Mutational series of a nanobody designed against a Bacteroidota/Chlorobiota group toxin

The target was a toxin from the Bacteroidota/Chlorobiota group, or possibly one domain of it.

Target sequence: MAEYKLTNKAVEDISKIWDYTFEVWSENQADKYYDELISNCQEIAENPDLRKSYEGISKQLLGMKANRHIIFYRTLSESYVEITRILHERMDLKKRITE

Starting nanobody, numbered sequentially along the chain: QVQLVESGGGLVQAGGSLRLSCAASGFTFGRSMLGWYRQAPGKQRELVAAIIARRKKFYADFVEGRFTISRGNAKNTVYLQMNSLSVEDTAVYYCATDYVRSEYSDEWYWGQGTQVTVSS

Modelled complex:
């Protein structure tokens, strides 16, 4: 079965996204967007090789756009991926990923 | 203003247990991520456990079922029950919450920490 895990920084990223969405919009919208991001993480695990390469930022780094965010990941094995960051598309992605 | 105060640290024998508490104020409890981090001498701070979206719990791999994070909503308190402690768990433990002014910000609020020392 295809699986994913979140790095510590990815956990922090999705938490900040939830908190911001809750503060600006609503709990309902925050929960909905959280569920969409989690669903996209599962989609990544099921089809990890069909996504955009971000090797210009870091080795073996891949990404999938989810609404206004990019879910960054690396494959750990054929059926296992590591979600490394979930960053807003307008962020300085290279700085955030290499810091 | 956001304030986080940790307590419950101390000296404990290997195989023992401690319960850490984090008293939180200055923000609406239950709408923010609350987490426990630790920092051993010479190491970077690392996530131990977190509660996200009021109900999603995450644990670092090294926890291996030994620790449990929970919240007491009525008192704005988050707990970390630590069982089967080993010398590698020796660190300063910090409570932390994320910052909501902008998702472009990478700011976090941290407590002052509570020392956990595990002796063999």
């Amino acid at each position: 079965m295809a699986e994913y895990k979140l790095t510590n920084k990815a956990v922090e990223d999705i938490s900040k996204i939830w908190d911001y969405t809750f503060e600006v919009w609503s709990e309902n919208q925050a929960d909905k967007y959280y569920d969409e991001l989690i669903s996209n993480c599962q989609e990544i695990a099921e089809n990890p090789d069909l996504r955009k390469s971000y090797e210009g930022i870091s080795k073996q780094l891949l990404g999938m756009k989810a609404n206004r965010h990019i879910i960054f990941y690396r494959t750990l094995s054929e059926s296992y991926v590591e979600i490394t960051r979930i960053l807003h598309e307008r962020m300085d992605l290279k700085k955030r990923i290499t810091e | 203003q956001v304030q986080l105060v940790e307590s419950g640290g101390g000296l404990v024998q290997a195989g023992g247990s401690l319960r850490l508490s984090c008293a939180a104020s200055g923000f609406t409890f239950g709408r923010s991520m609350l987490g426990w981090y630790r920092q051993a001498p010479g190491k970077q701070r690392e996530l131990v456990a977190a509660i996200i979206a009021r109900r999603k719990k995450f644990y670092a791999d090294f926890v291996e079922g030994r620790f449990t994070i929970s919240r007491g909503n009525a008192k704005n308190t988050v707990y970390l029950q630590m069982n089967s402690l080993s010398v590698e768990d020796t660190a300063v433990y910090y409570c932390a919450t994320d910052y909501v002014r902008s998702e472009y910000s990478d700011e976090w609020y941290w407590g002052q920490g509570t020392q956990v020392t595990v002796s063999s």

All structures and binding outcomes were predictions, and none was tested experimentally.

Round 1 introduced p.Trp108His into CDR3 of the starting nanobody, the first template, and the predicted interaction with the target was preserved. Histidine lay against target Glu12 as tryptophan had, suggesting that a smaller ring sufficed for this contact. The template was unchanged.

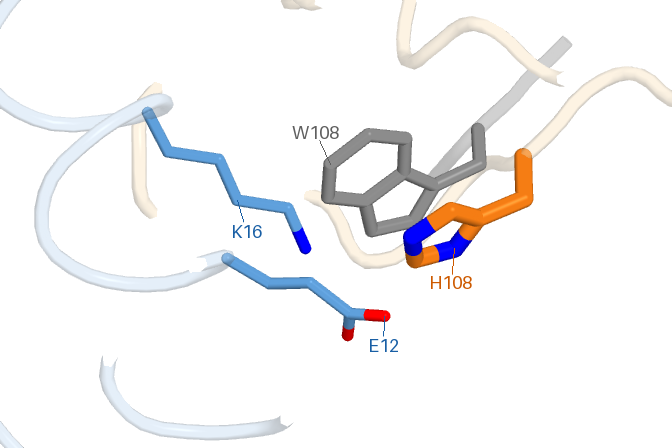
Binder mutation p.Trp108His, with the old side chain in gray, the new one in orange and target Glu12 and Lys16 in blue. Dashes in these pictures mark polar contacts in a single prediction; the text goes by what most predictions agree on, which may be fewer bonds.

In round 2, p.Met33Tyr in CDR1 appeared to leave the modelled nanobody far better at binding. Tyrosine kept methionine's contact with target Ser15 and added a backbone-mediated hydrogen bond with Asp19 on the same helix. Binder Arg31, Lys56 and Asp98 gained salt bridges to target Glu27, Asp31 and Lys16, respectively. The rigid ring may have seated the nanobody better against the helix. This variant became the template.

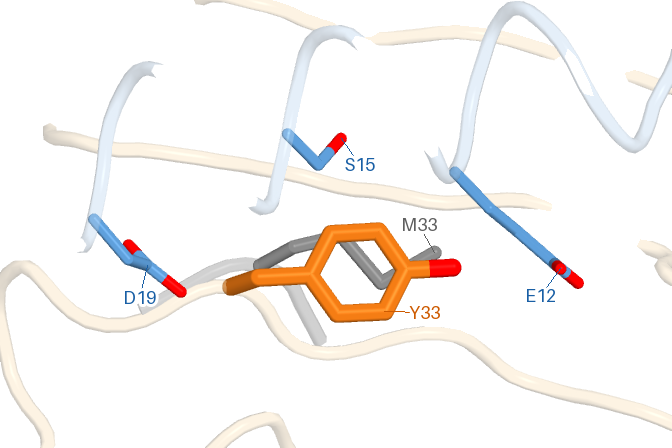
Mutation p.Met33Tyr with target Glu12, Ser15 and Asp19.

With p.Arg31Lys in round 3, predicted binding was about as strong as in the template, which was retained. This CDR1 arginine had rested against target Trp18 and Phe22 and paired with target Glu27, whereas lysine reached only Phe22. Binder Arg54 picked up contacts with both aromatic residues, possibly compensating.

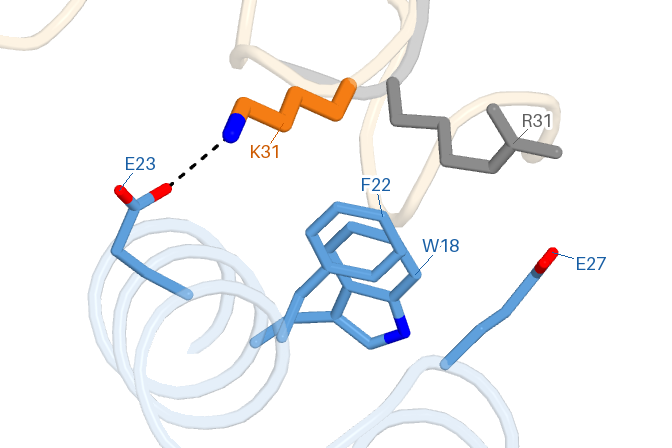
Mutation p.Arg31Lys with target Trp18, Phe22, Glu23 and Glu27.

Round 4 tested p.Ser102Tyr in CDR3, and computed binding held steady. Serine and tyrosine each only grazed target Tyr20, so the added ring found little to engage. The salt bridges from binder Arg31 to target Glu27 and from binder Lys56 to target Asp31 disappeared without evident net cost. Serine was kept.

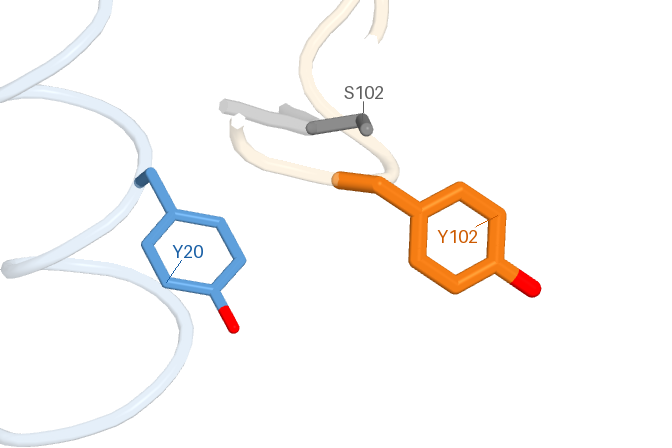
Mutation p.Ser102Tyr with target Tyr20.

In the p.Arg31His variant of round 5, the predicted interaction was maintained. Histidine kept arginine's contacts with target Trp18 and Phe22 but gave up the salt bridge to target Glu27, again suggesting that this ion pair was dispensable. The mutation was not carried forward.

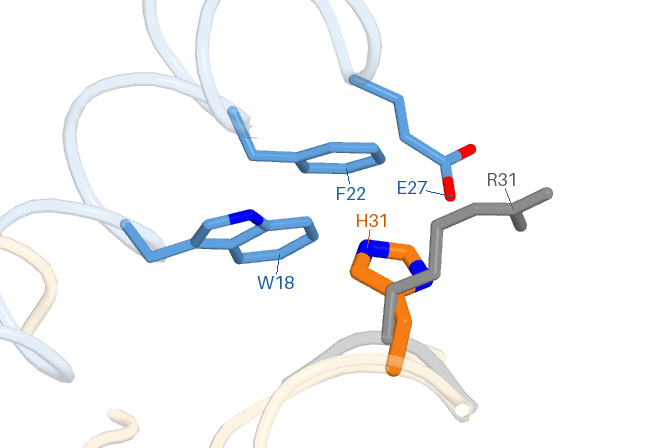
Mutation p.Arg31His with target Trp18, Phe22 and Glu27.

In round 6, p.Lys56Leu in CDR2 appeared to make the modelled nanobody far worse at binding, and it was discarded. Lysine had paired with target Asp31 and lain against target Tyr34. The leucine variant could not be placed reliably, so its contacts were unknown. Because the salt bridge had been lost harmlessly in earlier rounds, lysine's length, flexibility or overall charge may have mattered more than that particular pairing.

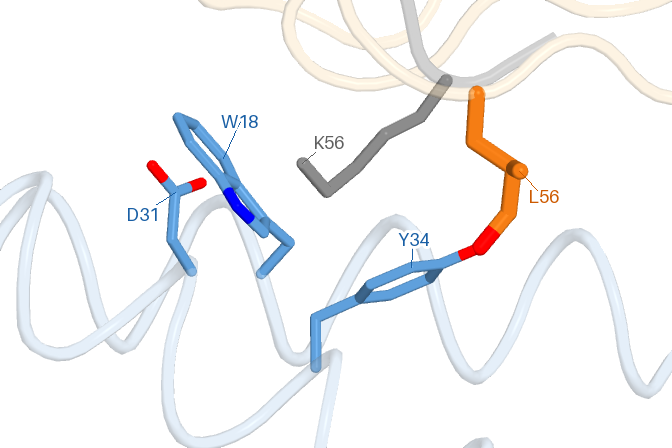
Mutation p.Lys56Leu with target Trp18, Asp31 and Tyr34.

With p.Tyr33Arg in round 7, predicted binding was much weaker than in the template. Tyrosine had engaged target Ser15 and Asp19, but no dependable binding arrangement emerged for arginine. Despite the acidic residues on this helix, a flexible, positively charged side chain apparently could not replace the ring. Tyrosine stayed.

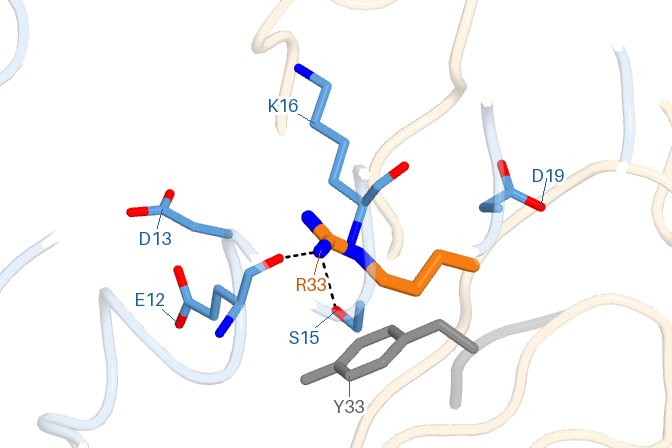
Mutation p.Tyr33Arg with target Glu12, Asp13, Ser15, Lys16 and Asp19.

Round 8 tested p.Glu103Gln in CDR3, and computed binding dropped. Glutamine still lay against target Tyr20 and His88, but its hydrogen bond went to target His69 instead of His88. Binder Tyr33 also lost its hydrogen bond with target Asp19. Since glutamine closely matches glutamate in shape, the missing charge or altered hydrogen bonding was a plausible cause. The template was retained.

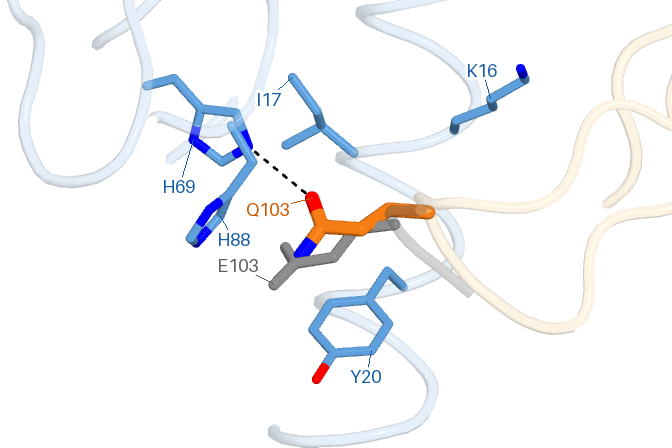
Mutation p.Glu103Gln with target Lys16, Ile17, Tyr20, His69 and His88.

In the p.Glu103Ile variant of round 9, the predicted interaction was greatly weakened. Isoleucine touched target Tyr20 and His88, as glutamate had, but its side chain could form no hydrogen bond. It seemed to remove the polar interaction without reaching any new surface in return, and it was not adopted.

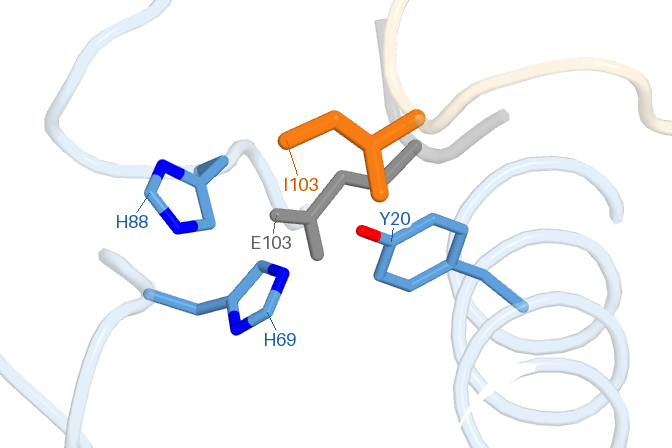
Mutation p.Glu103Ile with target Tyr20, His69 and His88.

In round 10, p.Ser105Tyr in CDR3 appeared to leave the modelled nanobody a poorer binder. Serine had shared a backbone hydrogen bond with target Lys16, which tyrosine scarcely reached. Binder Glu107 also lost its backbone hydrogen bond with that lysine, and binder Tyr104 parted from target Met91. The bulky ring may have displaced the loop, at a cost that a new salt bridge from binder Asp106 to target Lys16 did not cover. Serine was kept.

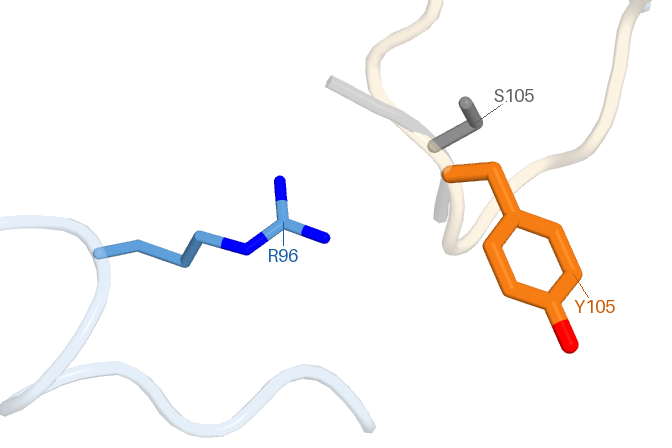
Mutation p.Ser105Tyr with target Arg96.

With p.Ser32Ile in CDR1 in round 11, predicted binding was weaker than in the template, and the mutation was dropped. Both residues made only marginal contact with target Asp19 and nothing changed elsewhere, so the contacts did not explain the loss.

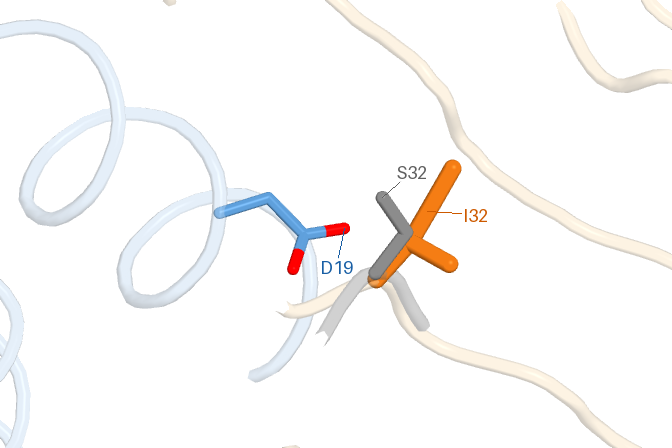
Mutation p.Ser32Ile with target Asp19.

Round 12 tested p.Phe58Tyr in CDR2, and computed binding fell. Phenylalanine had nestled against target Leu6, Val11 and Tyr34, of which tyrosine retained only Val11. The added hydroxyl was probably ill suited to this largely nonpolar patch, since burying a polar group without a partner is costly. Phenylalanine remained in the template.

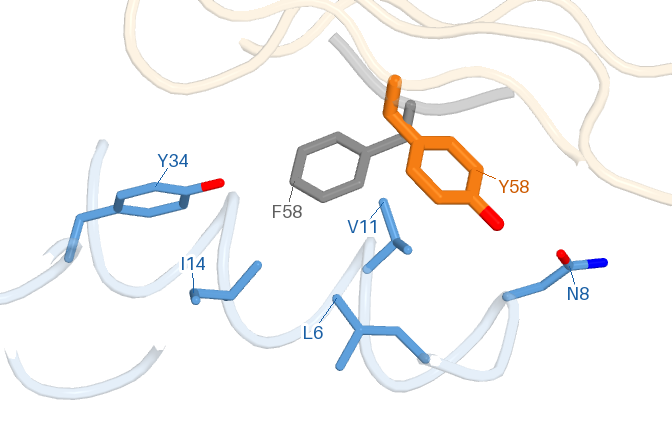
Mutation p.Phe58Tyr with target Leu6, Asn8, Val11, Ile14 and Tyr34.

In the p.Asp98Phe variant of round 13, the predicted interaction was strengthened. This CDR3 aspartate had formed a salt bridge with target Lys16 but also sat near the like charge of target Asp19. Phenylalanine instead spread across target Ser15, Lys16 and Asp19. Relief of repulsion and broader packing probably outweighed the loss of the ion pair and of the hydrogen bond between binder Tyr33 and target Asp19. This variant became the template.

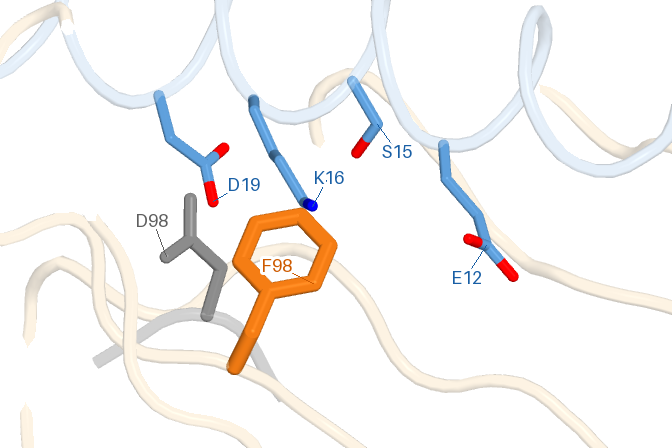
Mutation p.Asp98Phe with target Glu12, Ser15, Lys16 and Asp19.

In round 14, p.Ala53Pro in CDR2 appeared to leave modelled binding no better or worse. Proline kept alanine's contacts with target Trp18 and Tyr34 and added Ser15, while the neighbouring binder Ile52 withdrew from target Val11, Ser15 and Tyr34. Gains and losses may have cancelled, and alanine was kept.

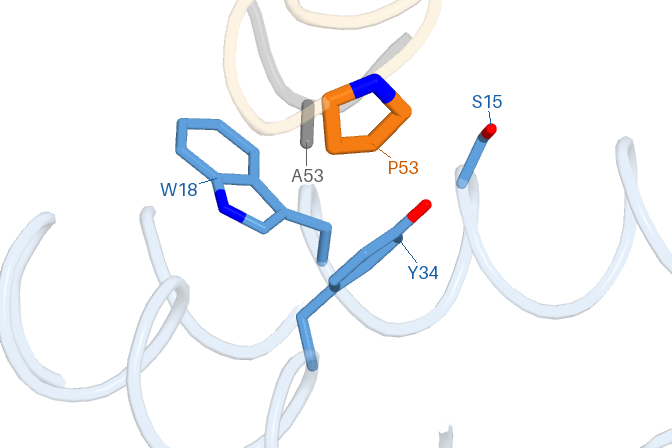
Mutation p.Ala53Pro with target Ser15, Trp18 and Tyr34.

With p.Glu103Trp in round 15, predicted binding roughly equalled that of the template. Tryptophan lost the hydrogen bond to target His88 but stayed against that residue and target Tyr20, and extended to target Ile17, Trp25 and His69. This wider packing, which isoleucine had not achieved, plausibly made up for the missing polar interaction. Glutamate remained in place.

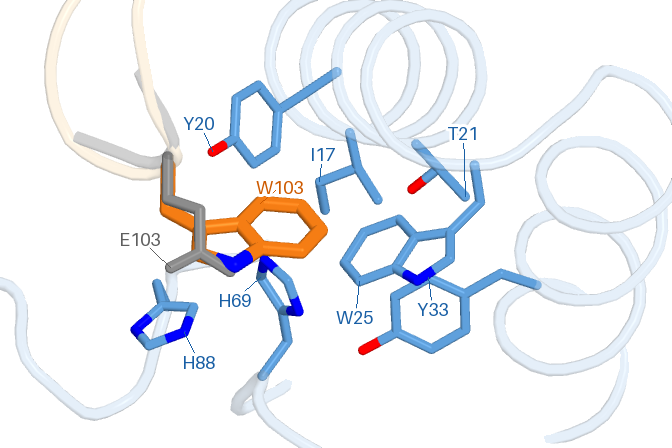
Mutation p.Glu103Trp with target residues including Ile17, Tyr20, Trp25, His69 and His88.

Round 16 tested p.Ser102Trp, and computed binding declined. Like serine, tryptophan merely brushed target Tyr20, so its own contacts offered no explanation. Contacts shifted elsewhere, with binder Val100 leaving target Tyr20 and several CDR2 residues changing partners. An indirect disturbance by a ring larger than the tolerated tyrosine was therefore possible. The template was unchanged.

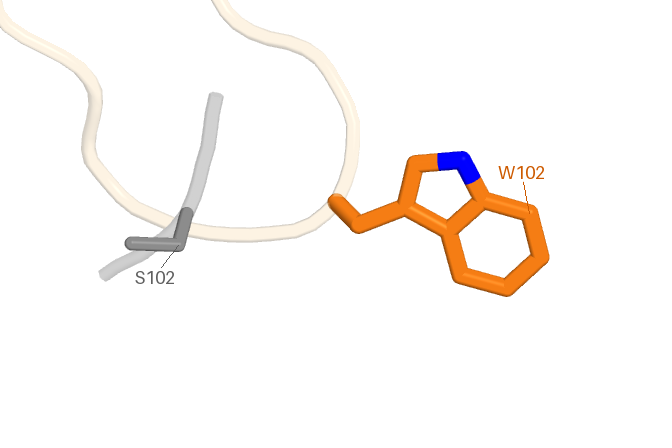
Mutation p.Ser102Trp, with the previous binder superimposed on the new pose and no target residue near enough to be drawn.

In the p.Tyr33Leu variant of round 17, the predicted interaction was weakened. Leucine touched target Ser15 just as tyrosine did, although binder Ile52 lost contact with target Tyr34. The template already lacked the hydrogen bond between binder Tyr33 and target Asp19, so tyrosine's advantage more likely lay in its size and flat shape, consistent with the methionine and arginine results. Tyrosine was kept.

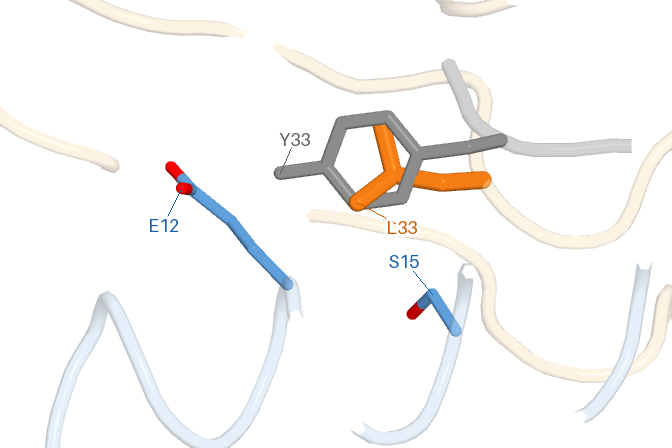
Mutation p.Tyr33Leu with target Glu12 and Ser15.

In round 18, p.Val100Ile in CDR3 appeared to make little difference to modelled binding. Both branched side chains rested against target Lys16, Asp19 and Tyr20, and the extra carbon reached no new partner. Valine stayed in the template.

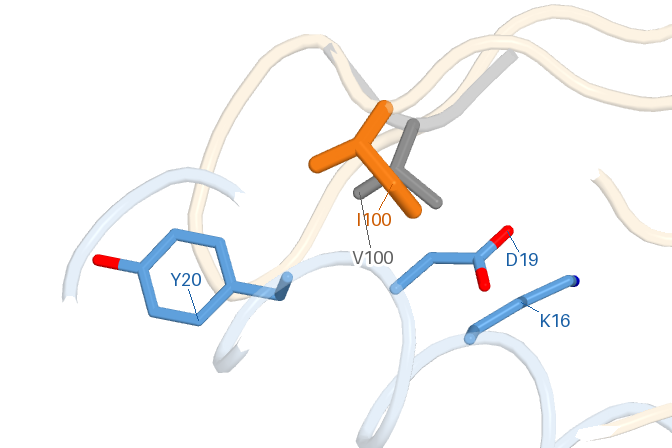
Mutation p.Val100Ile with target Lys16, Asp19 and Tyr20.

Round 19 combined p.Ser32His in CDR1 with p.Tyr104Phe in CDR3, and predicted binding was stronger than in the template. Serine had by then been touching target Trp18 and hydrogen bonding to target Asp19, whereas histidine only skimmed Asp19. Phenylalanine reproduced tyrosine's contacts with target His88, Arg90 and Met91 and its backbone hydrogen bond with target Arg96. Binder Arg31 gained contact with target Trp18. These changes did not clearly explain the gain, and neither mutation was tested alone, so neither could be credited. Both were carried forward.

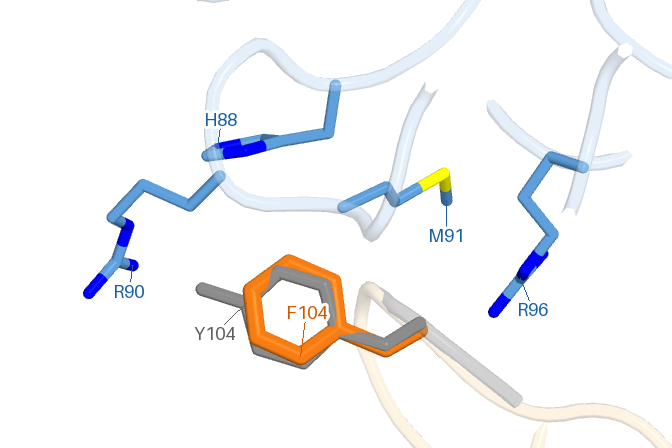
Mutation p.Tyr104Phe with target His88, Arg90, Met91 and Arg96.

The best design overall carried p.Ser32His, p.Met33Tyr, p.Asp98Phe and p.Tyr104Phe. It was predicted to bind far better than the starting nanobody, and its interface was modelled with confidence.

Final sequence: QVQLVESGGGLVQAGGSLRLSCAASGFTFGRHYLGWYRQAPGKQRELVAAIIARRKKFYADFVEGRFTISRGNAKNTVYLQMNSLSVEDTAVYYCATFYVRSEFSDEWYWGQGTQVTVSS

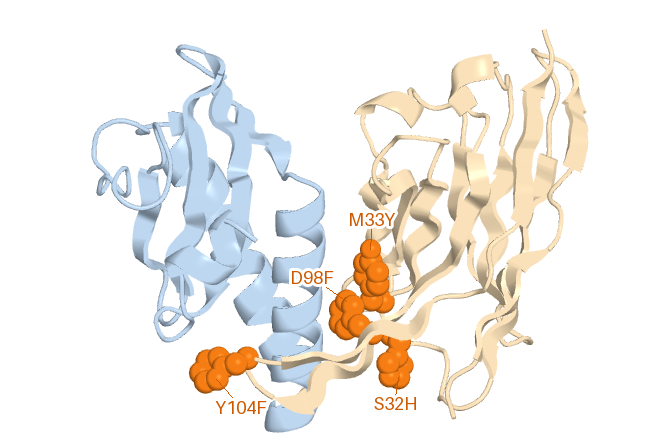
The final complex, with the target in pale blue, the binder in pale orange and side chains that differ from the start as orange spheres.

Taken together, the predictions favored aromatic binder residues against the target helix around Ser15, Lys16 and Asp19, namely tyrosine at position 33 and phenylalanine at 98. In CDR2 they favored phenylalanine at 58, beside target Val11, and lysine at 56, beside target Tyr34. Binder position 103 did best with glutamate, which in the final model hydrogen bonded to target His88 and paired with target Arg68 and Arg90, or with a tryptophan large enough to offer packing instead. A ring at binder position 104 covered target His88, Arg90 and Met91, with phenylalanine supported only in combination with histidine at 32. Binder positions 31, 53, 100 and 108 tolerated the replacements tested.

The predictions disfavored aspartate at binder position 98, close to target Asp19, as well as the nonaromatic residues tried at 33, leucine at 56, an added hydroxyl at 58, and glutamine or isoleucine at 103. They also gave little support to simply enlarging small loop residues: isoleucine at 32, tryptophan at 102 and tyrosine at 105 each found no new partner and lowered predicted binding.